Client: The target is nicotinamide-nucleotide amidohydrolase PncC from Lachnospiraceae: MKQEEKVVEILKKHQLKLTTIESCTAGAIAARIVDVPGASEVFEQGFVTYSNEAKMRAVKVREEIFEKYGAVSGECAKEMVYGGLLEAKADIAVSATGFAGPSGGWEAPVGTVFIGCGFAKDIQVREYHLNGSRSKVREEAVACAICQLYDYLSEHFEHL

My starting minibinder is: MREIYVIMAQAMRQDLTYREVLEKLREIDEENGTSEGEDHLRELGVSEDATAYEILAAAYDLFR

Predicted structure:
């Protein structure tokens, strides 16, 4: 059984709503989730926040986060989770922000992706260093996000 | 604590009033023998006319 199928199964069993807040993955995490039959029971809304301004408007990331840490940072990934949970009225969220290339930024080298996931009180942020072309980095970021979300859910609901 | 925030997210989806949120938190507090939920709500400093969105937004601001 694919990891996204297991994710949806756990969410359905516990009647939880998931949202996604995506920058470099540009909606591909959400697409992976909705590939699962029955995903509409647990997934209503996701966000594509491809600019700093979109992150502020759509999911209320504070401007100081960009100034202090940058958009590609654990702090920003965490803020994206908070805003997504609030704006989508969701129970659990997964966020992804990173540099897929060809270049990075002042805060991190190319291939750096931060993924936050969890409930509001227990947000797990992981930093990934992915290699390859722009599209390979984006594809691997999606796979990492699904895996991290599955691991998070498995840890919280270890008995299916 | 996780339980409280799941209940608050449900309250937002149901568009509950401040009073209704308070009553739900009091029920949980009574079961647990605490005043943790009610104290948390009071600590937010929101108006008793606050919407569920405003209550939850204030709660999340404390974690940020």
């Amino acid at each position: 059984m694919k990891q996204e199928e297991k994710v949806v199964e756990i969410l359905k069993k516990h009647q939880l709503k998931l949202t996604t807040i995506e920058s470099c993955t540009a909606g591909a995490i959400a697409a992976r989730i909705v590939d699962v039959p029955g995903a509409s029971e647990v997934f209503e809304q996701g966000f594509v926040t491809y600019s700093n301004e979109a992150k502020m408007r759509a999911v209320k990331v504070r401007e100081e986060i960009f100034e202090k840490y940058g958009a590609v940072s654990g702090e920003c990934a965490k803020e994206m989770v908070y805003g997504g949970l609030l704006e989508a009225k969701a129970d659990i969220a997964v966020s992804a922000t990173g540099f897929a290339g060809p270049s990075g930024g002042w805060e991190a080298p190319v291939g750096t992706v931060f993924i936050g996931c969890g409930f509001a009180k227990d947000i797990q942020v992981r930093e990934y260093h992915l290699n390859g072309s722009r599209s390979k980095v984006r594809e691997e970021a999606v796979a990492c996000a699904i895996c991290q979300l599955y691991d998070y859910l498995s840890e919280h609901f270890e008995h299916l | 604590m996780r339980e409280i925030y799941v209940i608050m997210a449900q309250a937002m989806r149901q568009d509950l009033t401040y009073r209704e949120v308070l009553e739900k938190l009091r029920e949980i507090d009574e079961e647990n023998g605490t005043s943790e939920g009610e104290d948390h709500l009071r600590e937010l400093g929101v108006s008793e006319d606050a919407t569920a969105y405003e209550i939850l937004a204030a709660a999340y601001d404390l974690f940020r």

Consultant: Every structure and binding outcome discussed here comes from computation rather than experiment.

Client: If the binder acquires R13M, which way does binding move?

Consultant: Downward, according to the prediction. R13, on the binder's first helix, rests against target K17 and K89, hydrogen-bonds to the K89 backbone and forms a salt bridge with target D91. Methionine can make neither polar link, and the variant has no reliable modelled placement.

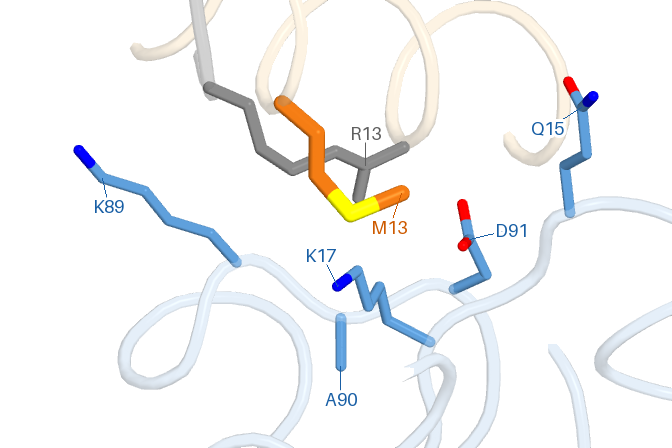
R13M near target K17, K89 and D91, with the old side chain gray, the new one orange and target residues blue. Only one of the repeated predictions is pictured each time, with dashes for its possible hydrogen bonds; a bond that most other predictions lack is treated as absent in the text.

Client: Can I order R64Y without worrying about losing binding?

Consultant: No, binding is expected to drop. The binder's terminal R64 pairs with target E79, hydrogen-bonds to the target's K60 backbone and lies against its R62 and Y82. The variant's position is uncertain, but losing the charge that complements E79 may hurt.

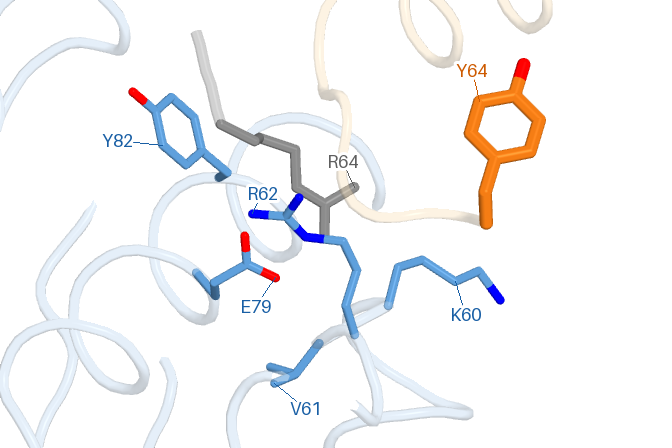
R64Y overlaid on the earlier pose, near target K60, R62, E79 and Y82.

Client: How would you characterise R64E?

Consultant: Unfavourable: predicted binding suffers. Binder R64 sits near the target's positive R62, so reversing its charge might seem helpful. However, glutamate would probably repel target E79, and no dependable pose emerges.

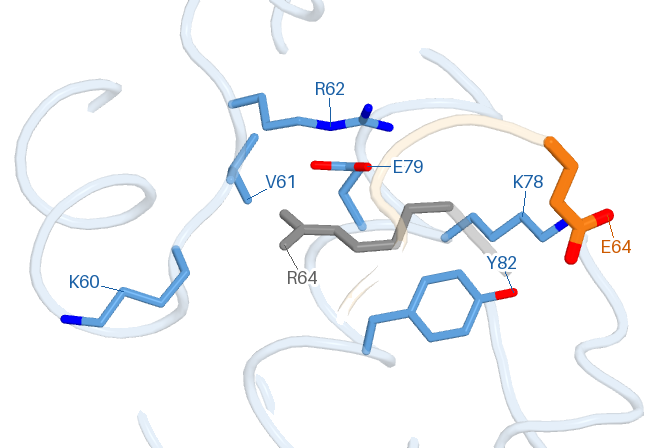
R64E overlaid on the earlier pose, near target R62, K78 and E79.

Client: Does S47D give a stronger binder, a weaker one or no change?

Consultant: Essentially no predicted change. Neither serine nor aspartate keeps contact with the target from this binder loop. The starting design remains the parent sequence, the one each swap builds on.

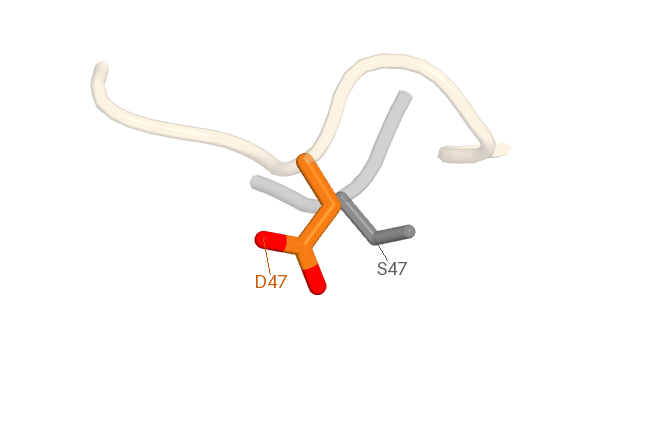
S47D, with no target residue near enough to draw.

Client: Is R2I predicted to strengthen or weaken binding?

Consultant: It is predicted to strengthen it. R2, in the binder's first helix, has no lasting partner, whereas isoleucine meets target F119, plausibly a good hydrophobic match. Binder F63 also picks up target A120. R2I joins the parent sequence.

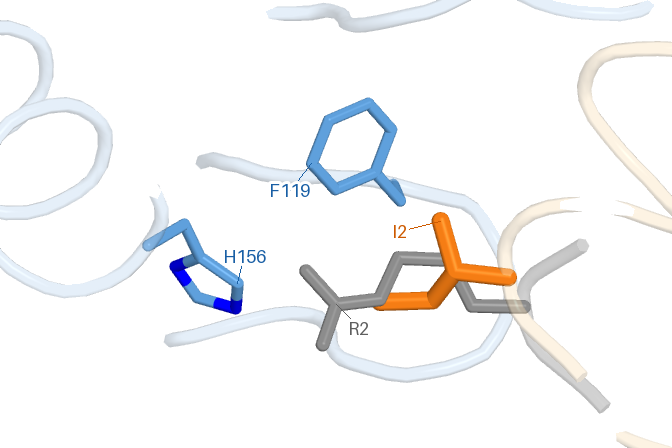
R2I near target F119 and H156.

Client: Suppose the parent sequence acquires M12Q. Where does binding go?

Consultant: Upward, in the model. M12, on the same binder helix, leans on target L86 and K89. Glutamine keeps the K89 contact and hydrogen-bonds to the L86 backbone, suggesting that a polar tip suits this spot. M12Q is kept.

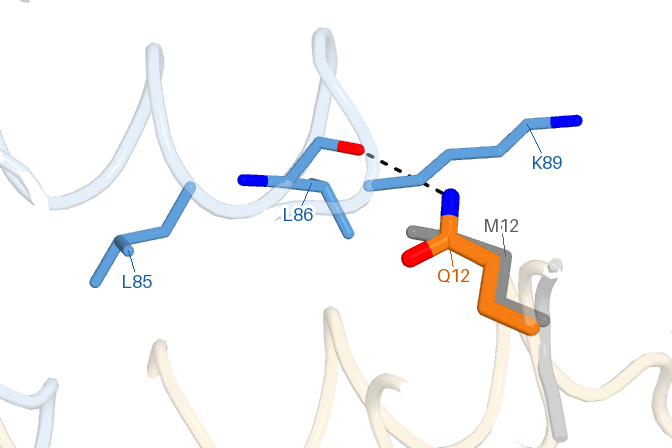
M12Q near target L85, L86 and K89.

Client: On this parent sequence, can I safely order R13M?

Consultant: No, predicted binding falls sharply, with no trustworthy placement. Binder R13 still links to target D91 and the K89 backbone, and the gains elsewhere apparently cannot cover for losing it.

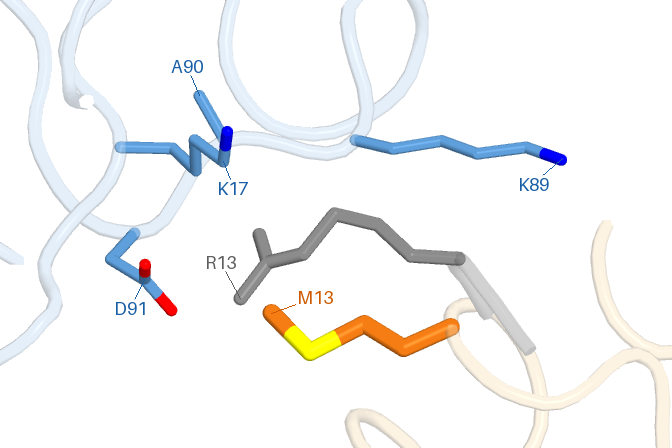
R13M near target K17, K89, A90 and D91.

Client: What is the effect of A9Q?

Consultant: Neutral: computed binding is about the same. A9, in the binder's first helix, only grazes target K89, A90 and D91, and glutamine merely brushes the latter two. Binder Y5 gains contact with target A120 without evident benefit, so the swap is left out.

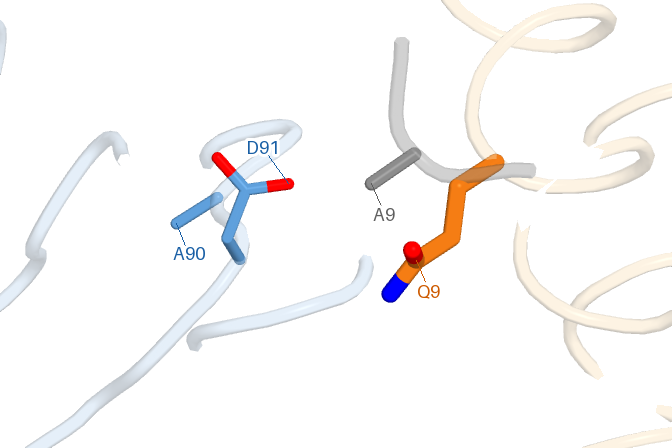
A9Q near target A90 and D91.

Client: Which bin does V6I belong in: stronger, weaker or unchanged?

Consultant: Stronger, by a large predicted margin. Both side chains reach from the binder's first helix to target L16 and F119, and isoleucine's extra carbon may fill that hydrophobic patch better. Binder Y5 also gains target A120, while binder F63 leaves it and moves its backbone hydrogen bond from target Y82 to K78. V6I carries forward.

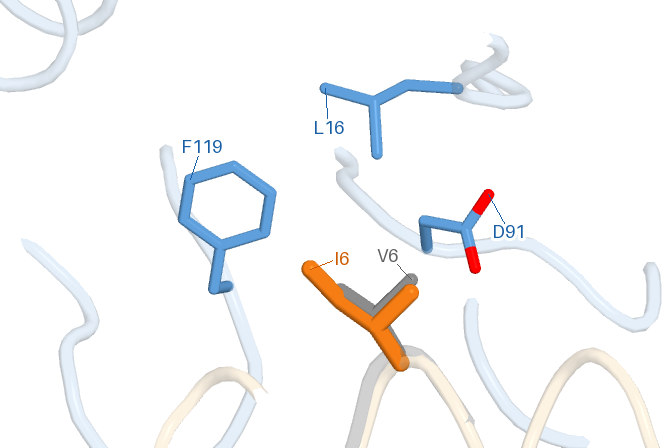
V6I near target L16, D91 and F119.

Client: Should A9I strengthen or weaken binding?

Consultant: It is predicted to weaken it greatly. Alanine skims target A90 and D91, while isoleucine presses against both and K89. Meanwhile binder Y5 loses target A120, binder I6 loses target F119, and binder F63 reverts to its earlier contacts. The bulk may shift the binder unfavourably in this setting.

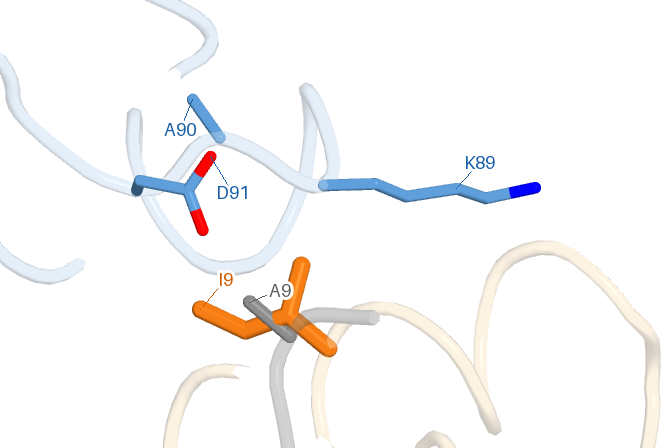
A9I near target K89, A90 and D91.

Client: If the parent sequence takes A9I and R64K together, which way does binding move?

Consultant: Upward, by prediction. Binder I9 now touches target K89 and A90 but not D91. Binder K64 lies against target E79 and Y82, without arginine's salt bridge, backbone hydrogen bond or closeness to the target's positive R62. Binder R13 switches its salt bridge from target D91 to E44, while binder I6 and L56 lose target F119 and L86, respectively.

Since A9I alone fares badly, lysine appears to help when I9 is present, perhaps by easing repulsion, though the contacts do not fully explain the reversal. Its effect without I9 is unknown. Both swaps are kept.

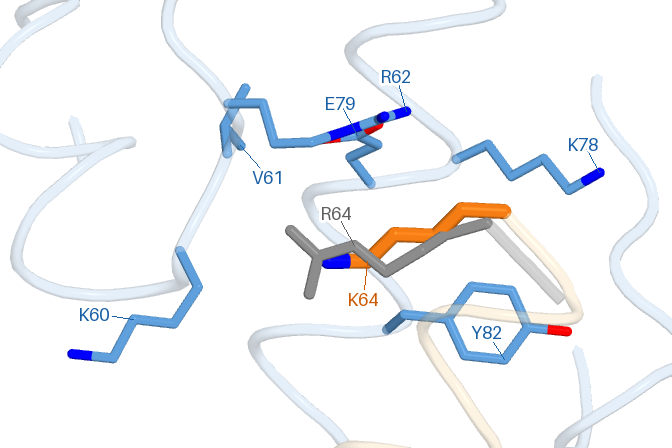
R64K near target K60, R62, E79 and Y82.

Client: Can I order I6H without risking binding?

Consultant: No, a steep drop is expected. Binder I6 sits against target L16, and the more polar histidine ring probably fits that greasy surface poorly. The variant finds no convincing pose.

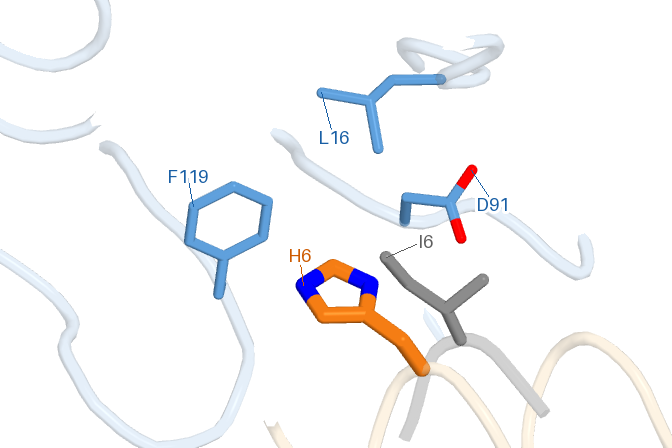
I6H near target L16, D91 and F119.

Client: Characterise the effect of R13V.

Consultant: Very unfavourable for predicted binding. Here binder R13 pairs with target E44, rests on target K89 and hydrogen-bonds to its backbone. Valine's placement is unresolved, but it lacks the reach and charge those links presumably need.

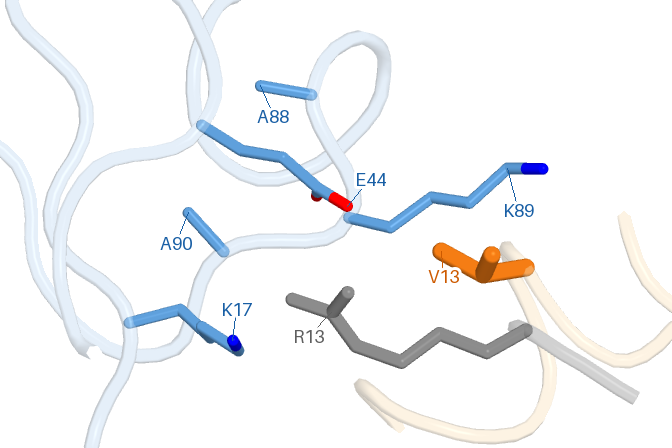
R13V overlaid on the earlier pose, near target K17, E44 and K89.

Client: How would you sort I28Y: stronger, weaker or no change?

Consultant: Stronger, as modelled. Neither residue makes steady contact with the target from the binder's second helix, so the contacts do not explain the gain. I28Y enters the parent sequence.

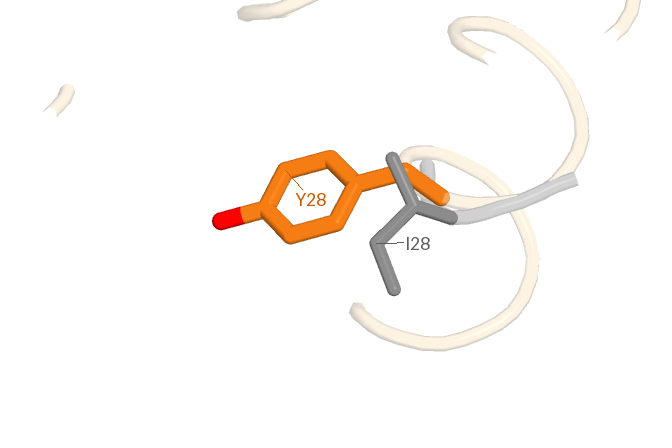
I28Y, with no target residue within drawing range.

Client: Is R13N with A57V predicted to strengthen or weaken binding?

Consultant: The pair is predicted to weaken it severely. In the current parent sequence, R13 again engages target K17, K89 and D91, while A57, on the binder's fourth helix, touches target L86. No clear pose remains. Asparagine gives up the charge and valine might crowd L86, but their effects cannot be separated.

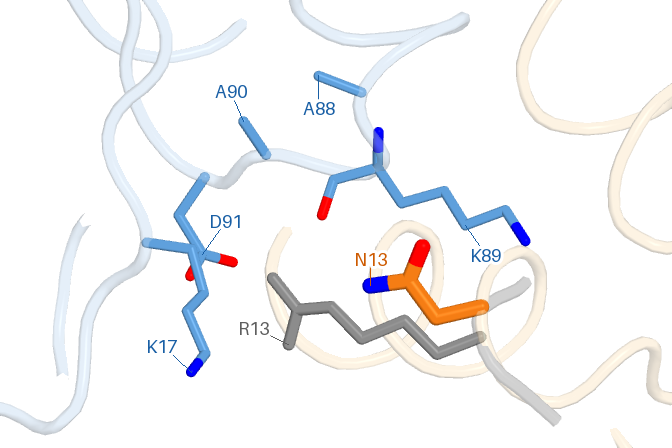
R13N overlaid on the earlier pose, near target K17, K89 and D91.

Client: Where would binding go with K64N?

Consultant: Far downward, the prediction says. Binder K64 now hydrogen-bonds to the target's K60 backbone as well as lying against its E79 and Y82. The variant cannot be placed with confidence, and shorter, neutral asparagine probably fails to span that site.

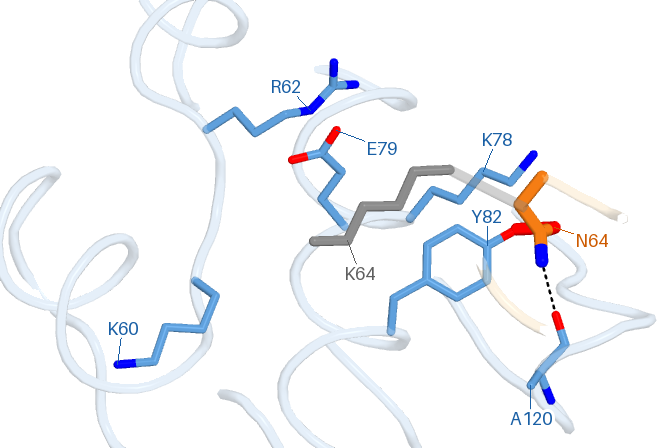
K64N near target K60, E79 and Y82.

Client: Which design comes out best overall?

Consultant: The one carrying R2I, V6I, A9I, M12Q, I28Y and R64K. It is predicted to bind far better than the start, with a confidently modelled interface.

Its sequence is: MIEIYIIMIQAQRQDLTYREVLEKLREYDEENGTSEGEDHLRELGVSEDATAYEILAAAYDLFK

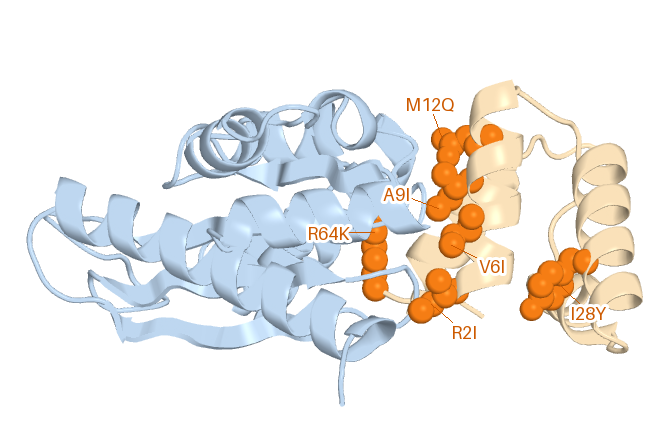
The final complex, with the target pale blue, the binder pale orange and side chains that differ from the start as orange spheres.

Client: What does this target want from a binder?

Consultant: The predictions favour hydrophobic side chains early in the binder's first helix, with I2 against target F119 and I6 against target L16. Further along they favour polar links: Q12 to the target's L86 backbone, and R13 to its K89 backbone and D91. At binder position 64 they prefer a long, positive side chain beside target E79 and Y82. I9 is favoured only alongside K64, and Y28 helps for reasons that remain unclear.

The binder's fourth helix supplies much of the remaining interface, with Y53, A57 and Y60 around target L86, and F63 against target Y82 and K121. None of these is varied alone, so their ideal side chains are unknown.

The predictions argue against replacing R13, putting histidine at binder position 6, combining I9 with R64, or ending the chain with tyrosine, glutamate or asparagine.